# Designing a nanobody against an alphaproteobacterial DUF465 domain-containing protein

The target is a DUF465 domain-containing protein from Alphaproteobacteria, possibly shown here as a single domain. The binder is a nanobody, a single antibody domain that reaches its target mainly through three loops, CDR1 to CDR3. Residues are numbered sequentially along each chain as shown.

Target sequence: MNARSDISMKTDEVLRVELEVFRREHADLDAAISALQERSAADQLTLQRLKKQKLLLKDKIAQIEDRLTPDIIA

Starting binder sequence: QVKLEESGGGLVQAGGSLRLSCAASGRDDDFDFFGWFRQTPGKERELVAAIFELLDITHYADSVKGRFTISRDNAKSTVYLQMNSLKPEDTAVYYCAARTYDPLDVYWGPGTQVTVSS

A model of the two together, with the target as the first chain:
Amino acid sequence: MNARSDISMKTDEVLRVELEVFRREHADLDAAISALQERSAADQLTLQRLKKQKLLLKDKIAQIEDRLTPDIIA
Amino acid sequence: QVKLEESGGGLVQAGGSLRLSCAASGRDDDFDFFGWFRQTPGKERELVAAIFELLDITHYADSVKGRFTISRDNAKSTVYLQMNSLKPEDTAVYYCAARTYDPLDVYWGPGTQVTVSS
Repeated sequence: MNARSDISMKTDEVLRVELEVFRREHADLDAAISALQERSAADQLTLQRLKKQKLLLKDKIAQIEDRLTPDIIA
Repeated sequence: QVKLEESGGGLVQAGGSLRLSCAASGRDDDFDFFGWFRQTPGKERELVAAIFELLDITHYADSVKGRFTISRDNAKSTVYLQMNSLKPEDTAVYYCAARTYDPLDVYWGPGTQVTVSS
């Protein structure tokens, strides 16, 4: 392996860690949104903010997946 | 070129505490990730703790939750790992990592040894 490949492997190591963490955070946000929606007095501004955060995570997760496995879509 | 330098490692008795520091130098960049990793001989390097710029997410490995705390000093581009209630299983070489946003580059320190004796 050349020096360029070694740098890419180290970058991928952090990207893989980030992906695992963000998937967990996204799942935690999804559960929190579901629980809050079941409350009769749920704050709609809070729900909207959490849904936006969940969408930001989803978009970032997709970007990371594309960087790690760009050749999975036919 | 960014350089990372760890300090604060050493030998400590079980139940004790250490504080690791990681200072970034070389350019004044915004980092979107700081992390501490550790490695024991014959095993893959594992994440210990991380700070992500996105939503200010912090993350800890299950084995260190409640005992270790990651923090940063934005003014000095320095990240810390406070390690409390240390166990012999925490013995490892601890590496600091930081990632720049643009370009997306990861920098690693040379590592610092932490040894926890019973």

The site lies on helical parts of the target, one stretch running from about Lys10 to Glu25 and another from about Gln53 to Arg67. It is a mixed surface: greasy side chains such as Val14, Val17, Val21, Phe22, Leu56 and Leu57 sit among charged ones such as Lys10, Glu13, Glu18, Lys60 and Arg67.

In the starting design, the binder's CDR2 residues Phe52, Leu54, Leu55 and Ile57 covered the greasy patch around the target's Phe22. In CDR3, the binder's Arg99 paired with the target's Glu18, while Val106 lay against Thr11 and Val14. Framework residues filled in around Lys10, Glu13 and Val17.

Every structure and outcome described here was computed from models of the interface; none was measured in the laboratory. Each trial was compared with the best design so far, called the baseline, which at first was the starting design.

## Trial 1: arginine in place of Phe52

With arginine in place of Phe52, the binder was predicted to bind the target much less tightly. Phe52, in CDR2, had packed against the target's Glu18, Val21 and Phe22. The variant could not be placed on the target with confidence, so no replacement contacts can be described. A likely reason is that a charged side chain is a poor substitute for an aromatic one beside Val21 and Phe22, even with the acidic Glu18 nearby. The starting design remained the baseline.

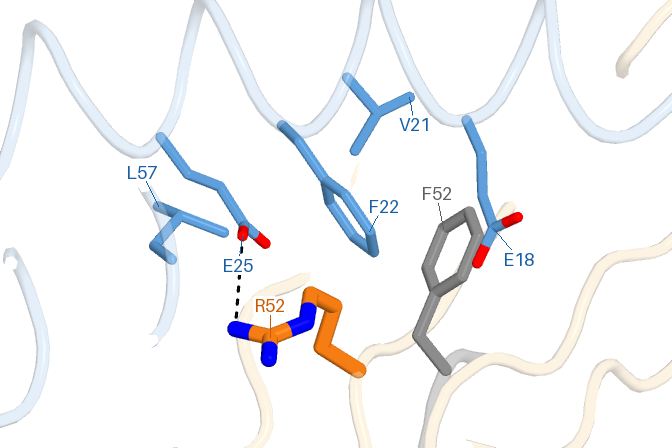
Arginine in place of the binder's Phe52, old side chain gray and new one orange, with the target's Glu18, Val21, Phe22, Glu25 and Leu57 in blue. Only one of the repeated predictions is pictured each time, with dashes for its possible hydrogen bonds; a bond that most other predictions lack is treated as absent in the text.

## Trial 2: valine in place of Leu55

In the valine-for-Leu55 variant, the binder's predicted hold on the target was weaker. Leu55, in CDR2, had packed on the target's Gln53 and Leu57. Valine touched Phe22, Leu56 and Lys60 instead, while the neighboring Leu54 lost its own packing on Phe22 and Lys60. The binder's Asp62 gained a salt bridge with the target's Arg24, but this evidently did not make up the difference. Valine is greasy but smaller, and probably could not fill leucine's place without disturbing its neighbor. The baseline did not change.

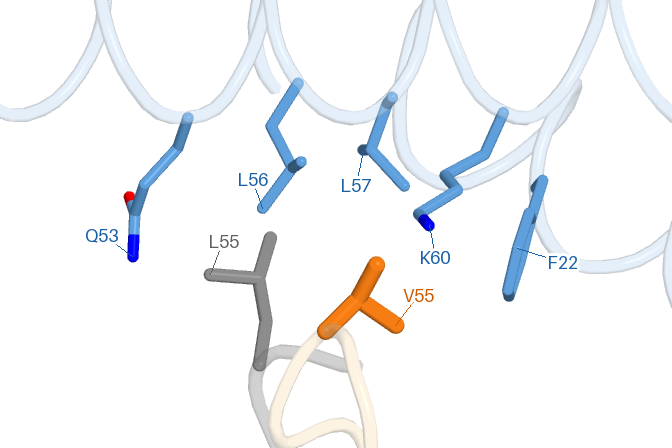
Valine in place of the binder's Leu55, with the target's Phe22, Gln53, Leu56, Leu57 and Lys60 drawn.

## Trial 3: glutamine in place of Ile57, tyrosine in place of Arg99, isoleucine in place of Val106

The binder with glutamine in place of Ile57, tyrosine in place of Arg99 and isoleucine in place of Val106 was predicted to fall far short of the baseline. Ile57, in CDR2, had packed on the target's Phe22 and Glu25. In CDR3, Arg99 had packed on Val14 and formed a salt bridge with Glu18, and Val106 had covered Thr11 and Val14. The modelled complex was too uncertain to show what the new side chains did. Losing the positive charge opposite Glu18 and placing a polar group against Phe22 may both have hurt, but the three swaps cannot be separated. None was kept.

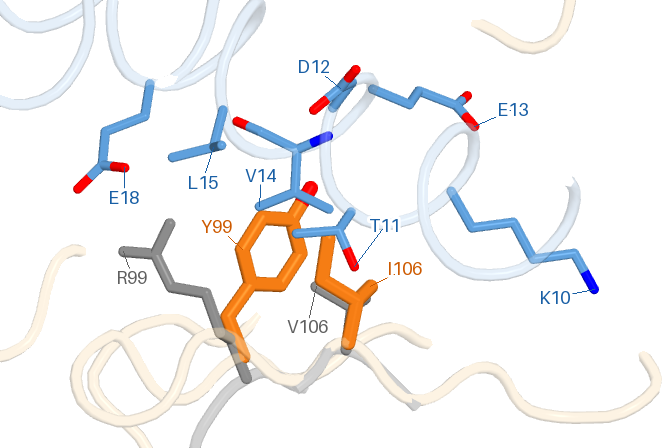
Isoleucine in place of the binder's Val106 and tyrosine in place of Arg99, laid onto the earlier design's pose, with the target's Lys10, Thr11, Asp12, Glu13, Val14, Leu15 and Glu18 drawn.

## Trial 4: lysine in place of Leu104

Here is the call for lysine in place of Leu104: predicted binding was flat. Leu104, in CDR3, had packed on the target's Arg67, and lysine made only marginal contact there. Elsewhere, the binder's His59 gained packing on Arg24 and its Arg99 lost packing on Val14. Leu104 had few contacts to lose, which may be why the swap cost so little, even though it set a positive charge near another. The starting design still stood as the baseline.

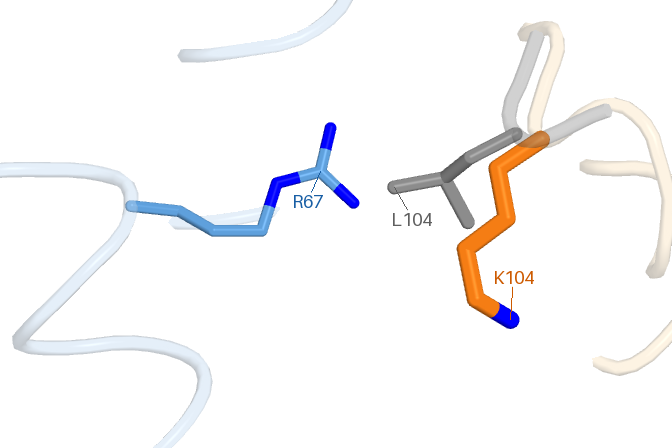
Lysine in place of the binder's Leu104, with the target's Arg67 drawn.

## Trial 5: leucine in place of Val106

Leucine in place of Val106, applied to this binder, was predicted to yield a tighter binder of the target. Val106, in CDR3, had packed on the target's Thr11 and Val14; leucine packed on Lys10 instead. Around it, the binder's Asp32 formed a salt bridge with the target's Lys60, though it also came close to the like-charged Glu18. Arg45 exchanged its salt bridge with Glu13 for a backbone hydrogen bond to Lys10. Leucine's extra bulk may have suited the carbon chain of Lys10, but the surrounding rearrangement could have contributed as well. Leu106 was carried forward in the new baseline.

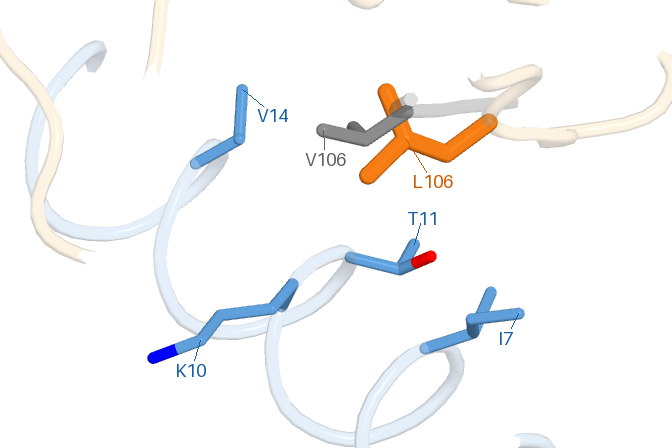
Leucine in place of the binder's Val106, with the target's Ile7, Lys10, Thr11 and Val14 drawn.

## Trial 6: leucine in place of Phe52, isoleucine in place of Leu54, histidine in place of Leu55

With leucine in place of Phe52, isoleucine in place of Leu54 and histidine in place of Leu55, the binder was predicted to bind the target much less tightly. All three positions are in CDR2. In the baseline, Phe52 packed on the target's Glu18 and Phe22, Leu54 on Phe22, Leu56, Leu57 and Lys60, and Leu55 on Gln53 and Leu57. No trustworthy placement emerged for the variant. Histidine is more polar than the leucine it replaced beside Leu57, a plausible weakness, but the trial cannot say which swap did the damage. The baseline kept its original CDR2.

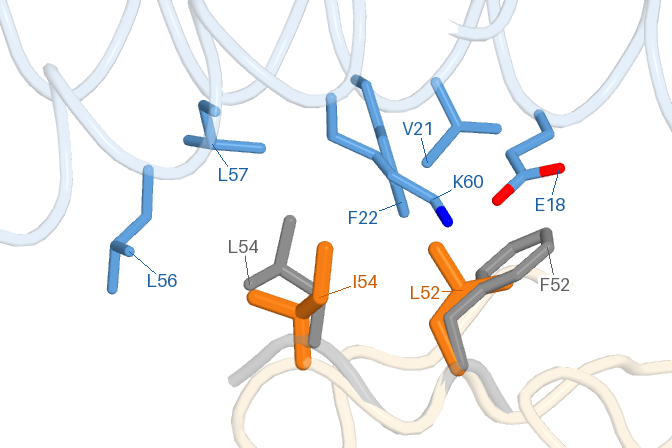
Isoleucine in place of the binder's Leu54 and leucine in place of Phe52, laid onto the earlier design's pose, with the target's Glu18, Val21, Phe22, Leu56, Leu57 and Lys60 drawn.

## Trial 7: glycine in place of Arg99, proline in place of Tyr101, glutamate in place of Asp102

In the variant with glycine in place of Arg99, proline in place of Tyr101 and glutamate in place of Asp102, the binder's predicted hold on the target was far weaker. All three lie in CDR3. Arg99 had paired with the target's Glu18 despite the nearby positive charge of Lys60, and Tyr101 had packed on Arg67 and hydrogen-bonded to it through its backbone. Asp102 had only grazed Arg67. Glycine and glutamate held no lasting contact, and proline made only slight contact with Lys60. The loss of both the salt bridge and the Arg67 contacts probably mattered, in proportions this trial cannot settle. The swaps were dropped.

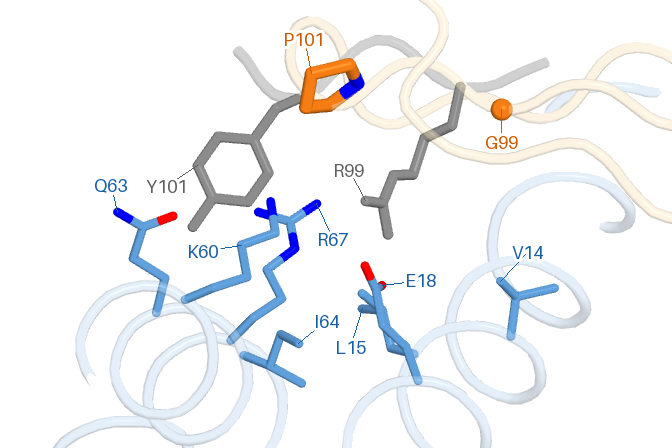
Proline in place of the binder's Tyr101 and glycine in place of Arg99, with the target's Val14, Leu15, Glu18, Lys60, Gln63, Ile64 and Arg67 drawn.

## Trial 8: proline in place of Leu54, leucine in place of Ile57, isoleucine in place of Leu104

The binder with proline in place of Leu54, leucine in place of Ile57 and isoleucine in place of Leu104 was predicted to match the baseline. In CDR2, proline kept Leu54's packing on the target's Phe22, Leu56 and Lys60 but lost Leu57, while leucine at 57 kept Phe22 and Glu25 and added Val21. In CDR3, isoleucine kept Leu15 and Arg67 but gave up Thr11. Greasy side chains replaced greasy ones and most contacts survived, which fits the level result, although a gain and a loss could have cancelled. The baseline was left as it was.

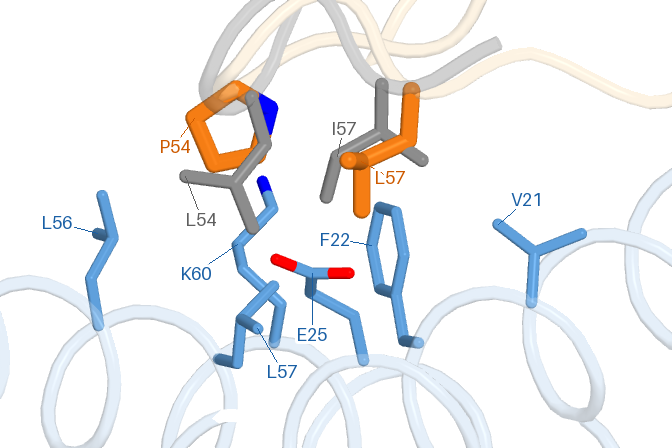
Proline in place of the binder's Leu54 and leucine in place of Ile57, with the target's Val21, Phe22, Glu25, Leu56, Leu57 and Lys60 drawn.

## Trial 9: serine in place of Leu55

Here is the call for serine in place of Leu55: predicted binding was sharply down. The CDR2 leucine had packed on the target's Gln53 and Leu57. With serine, the model offered no reliable arrangement of the complex, so the new contacts are unknown. Serine is small and polar, and likely a poor partner for Leu57. Leu55 stayed in the baseline.

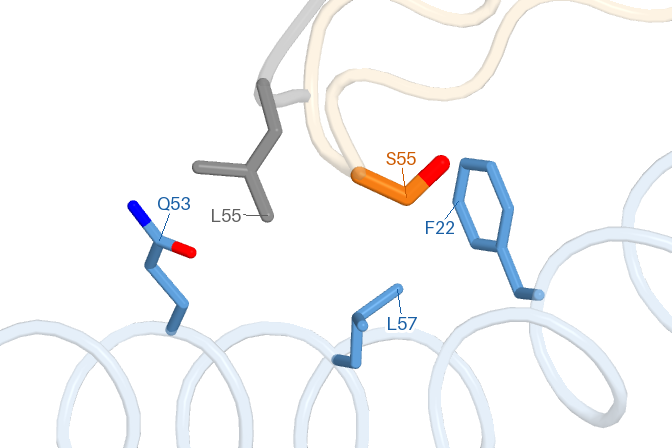
Serine in place of the binder's Leu55, laid onto the earlier design's pose, with the target's Phe22, Gln53 and Leu57 drawn.

## Trial 10: serine in place of Arg99, proline in place of Asp102, alanine in place of Leu106

Serine in place of Arg99, proline in place of Asp102 and alanine in place of Leu106, applied together, were predicted to yield a much looser binder of the target. In CDR3, Arg99's salt bridge with the target's Glu18 gave way to faint contact with Val14 and Glu18. Proline made no lasting contact. Leu106 had packed on Lys10; alanine packed on Thr11 and Val14, with a backbone hydrogen bond to Thr11. The whole binder shifted, and Arg45 regained its salt bridge with Glu13. Lost charge pairing and lost bulk are both plausible causes, but they arrived together. The baseline was unchanged.

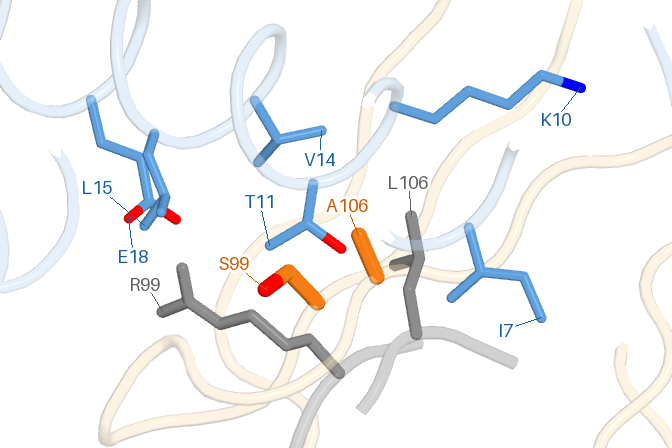
Alanine in place of the binder's Leu106 and serine in place of Arg99, with the target's Ile7, Lys10, Thr11, Val14, Leu15 and Glu18 drawn.

## Trial 11: glutamate in place of Asp32, glycine in place of Tyr101, leucine in place of Asp102

With glutamate in place of Asp32, glycine in place of Tyr101 and leucine in place of Asp102, the binder was predicted to bind the target less tightly. In CDR1, glutamate kept the salt bridge with the target's Lys60 and was no longer crowded by Glu18. In CDR3, leucine gained packing on Leu15, Gln63 and Ile64, but glycine lost all of Tyr101's steady contact with Arg67. That loss may have outweighed the gains, though the swaps were not tested singly. The baseline carried on unaltered.

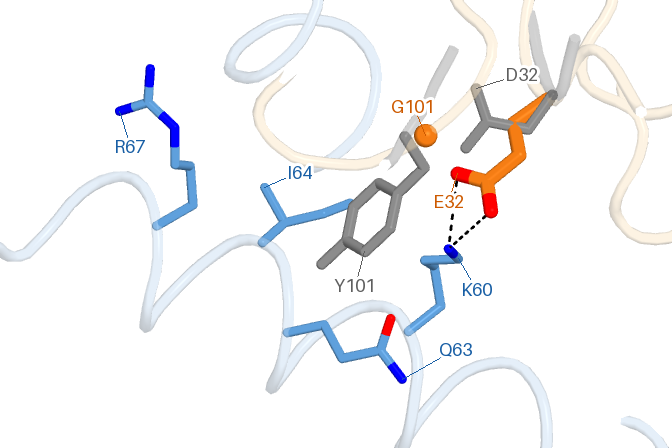
Glycine in place of the binder's Tyr101 and glutamate in place of Asp32, with the target's Lys60, Gln63, Ile64 and Arg67 drawn.

## Trial 12: methionine in place of Phe33, tyrosine in place of His59, tryptophan in place of Tyr101

In the variant with methionine in place of Phe33, tyrosine in place of His59 and tryptophan in place of Tyr101, the binder's predicted hold on the target was stronger. Methionine, in CDR1, still packed on the target's Val14, and tyrosine, in CDR2, still packed on Val17 and Val21. The clearest change was in CDR3: Tyr101 had touched only Arg67, whereas tryptophan also packed on Leu15, Lys60, Gln63 and Ile64 and kept the backbone hydrogen bond to Arg67. Its larger aromatic surface is a likely contributor, but the trial does not isolate it. All three swaps joined Leu106 in the new baseline.

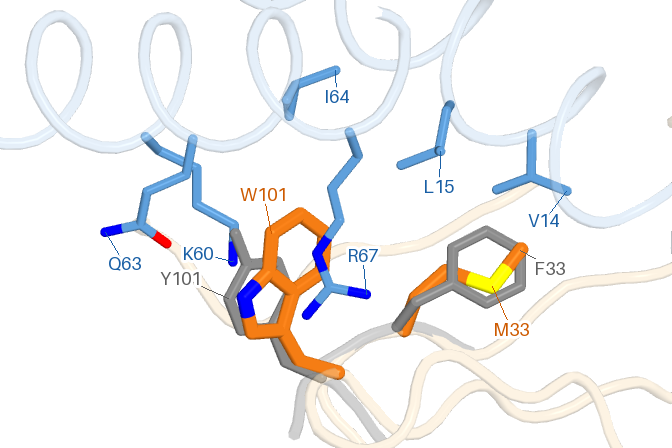
Tryptophan in place of the binder's Tyr101 and methionine in place of Phe33, with the target's Val14, Leu15, Lys60, Gln63, Ile64 and Arg67 drawn.

## Trial 13: glutamine in place of Asp105

The binder with glutamine in place of Asp105 was predicted to match the baseline. This CDR3 position made no steady contact with the target before or after the swap. Removing its negative charge therefore had little to disturb, which probably explains the result. Asp105 was retained.

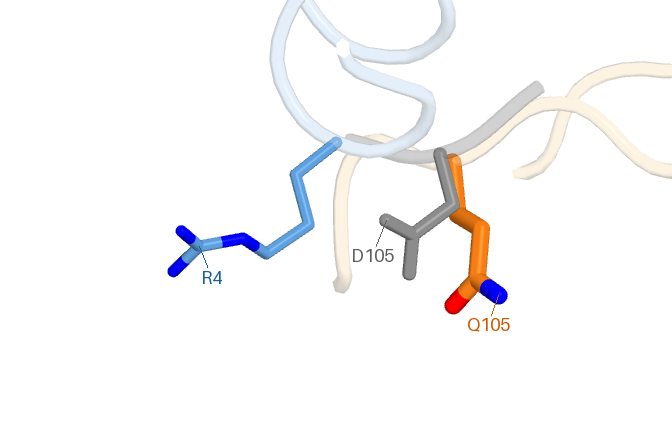
Glutamine in place of the binder's Asp105, with the target's Arg4 drawn.

## Trial 14: valine in place of Ile57

Here is the call for valine in place of Ile57: predicted binding was flat. The CDR2 isoleucine had packed on the target's Phe22 and Glu25; valine kept both and added Val21. The binder's Phe52 also gained packing on Val14 and Val21. Valine is smaller but still greasy, which may be enough at this position. Ile57 stayed in the baseline.

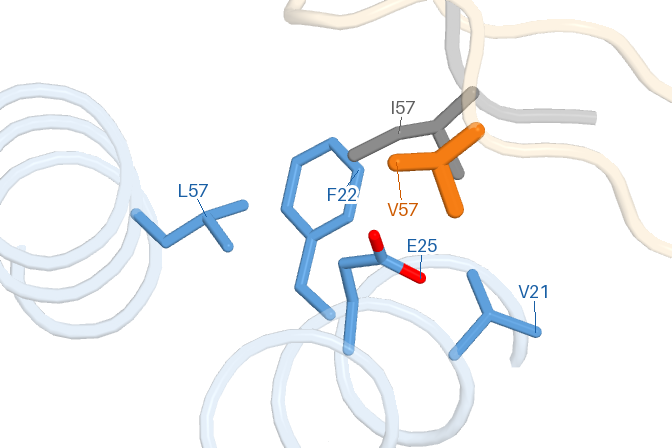
Valine in place of the binder's Ile57, with the target's Val21, Phe22, Glu25 and Leu57 drawn.

## Trial 15: glutamate in place of Tyr107

Glutamate in place of Tyr107, applied to this binder, was predicted to yield a binder of the target equivalent to the baseline. Neither side chain at this CDR3 position held steady contact with the target, so even a large change in character probably had little to act on. Nearby, the binder's Leu106 gained packing on the target's Thr11, without any predicted benefit overall. Tyr107 was kept.

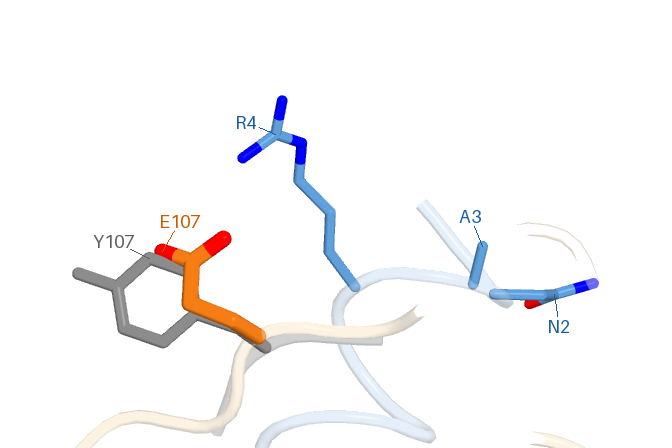
Glutamate in place of the binder's Tyr107, with the target's Asn2, Ala3 and Arg4 drawn.

## Trial 16: tyrosine in place of Leu106

With tyrosine in place of Leu106, the binder was predicted to bind the target much less tightly. Leu106 had packed on the target's Lys10. Tyrosine packed on Thr11 and Val14 instead, the binder shifted on the target, and Met33 lost its packing on Val14. The bulkier aromatic side chain probably did not fit this part of CDR3 without displacing its surroundings. Leu106 remained in the baseline.

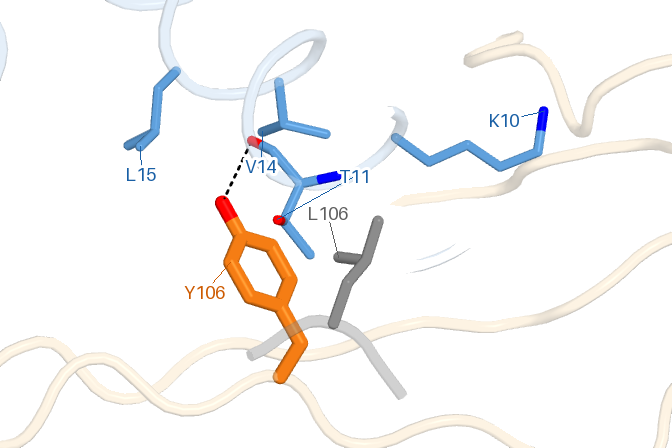
Tyrosine in place of the binder's Leu106, with the target's Lys10, Thr11, Val14 and Leu15 drawn.

## Trial 17: alanine in place of Leu106

In the alanine-for-Leu106 variant, the binder's predicted hold on the target was far weaker. Alanine packed on the target's Thr11 and Val14, leaving Leu106's place against Lys10. The binder's Glu44 lost its salt bridge with Lys10, Arg45 lost its backbone hydrogen bond to the same residue, and Leu54 lost packing on Leu56. Alanine is probably too small to support the contacts around Lys10. This swap was tested alone, so the predicted loss belongs to it. The baseline stood.

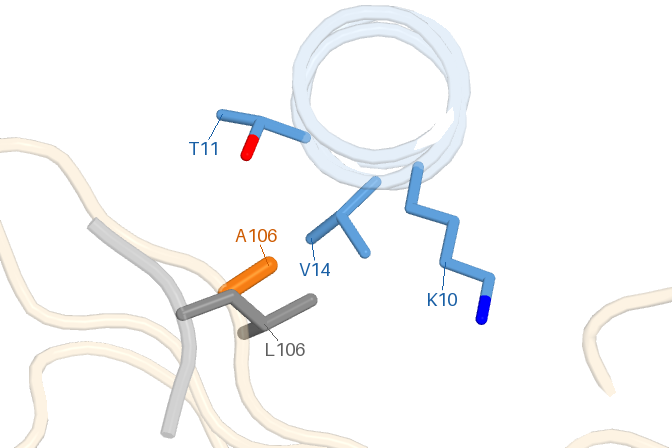
Alanine in place of the binder's Leu106, with the target's Lys10, Thr11 and Val14 drawn.

## The best design and what this target wants

The best design overall was the one from Trial 12: the starting binder with Met33, Tyr59, Trp101 and Leu106. It was predicted to bind better than the starting design, with a confidently modelled interface.

Final binder sequence: QVKLEESGGGLVQAGGSLRLSCAASGRDDDFDMFGWFRQTPGKERELVAAIFELLDITYYADSVKGRFTISRDNAKSTVYLQMNSLKPEDTAVYYCAARTWDPLDLYWGPGTQVTVSS

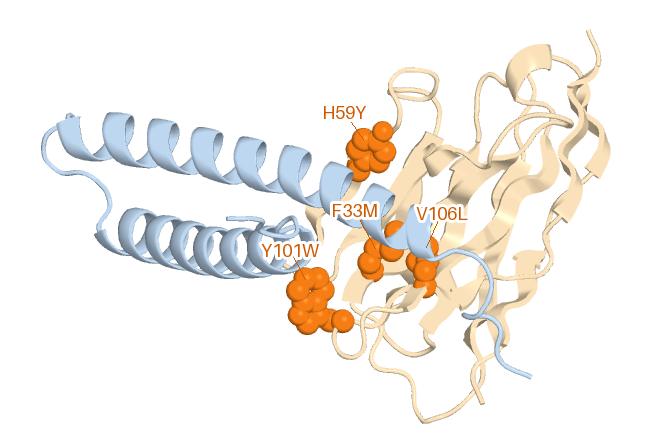
The whole final complex, with the target in pale blue, the binder in pale orange and the side chains that differ from the start shown as orange spheres.

The predictions favor a greasy CDR2 surface against the target's Phe22, Leu56 and Leu57. Position 55 was the most demanding: leucine was favored over valine, and serine fared far worse. At position 52, phenylalanine was favored and arginine is best avoided; leucine there failed only in company, so its own effect is unknown. Position 57 accepted valine when tested alone, and leucine within a neutral combination. Glutamine there appeared only in a losing combination, so caution about polar groups is reasonable but unproven. Position 54 seemed to tolerate proline, again only in combination.

In CDR3, the predictions favor leucine at position 106, beside the target's Lys10. Valine was weaker, while alanine and tyrosine were much weaker, which suggests that both size and shape matter. At position 101, a broad aromatic side chain reaching Leu15, Lys60, Gln63, Ile64 and Arg67 looks promising, but tryptophan's gain came alongside Met33 and Tyr59. Glycine and proline there appeared only in losing combinations.

Arg99 is worth keeping for its salt bridge with the target's Glu18: every combination that removed it lost heavily, though it was never tested alone. An acidic residue at position 32 can pair with Lys60. Position 104 was forgiving, and positions 105 and 107 had little direct role, so they offer room for changes made for other reasons.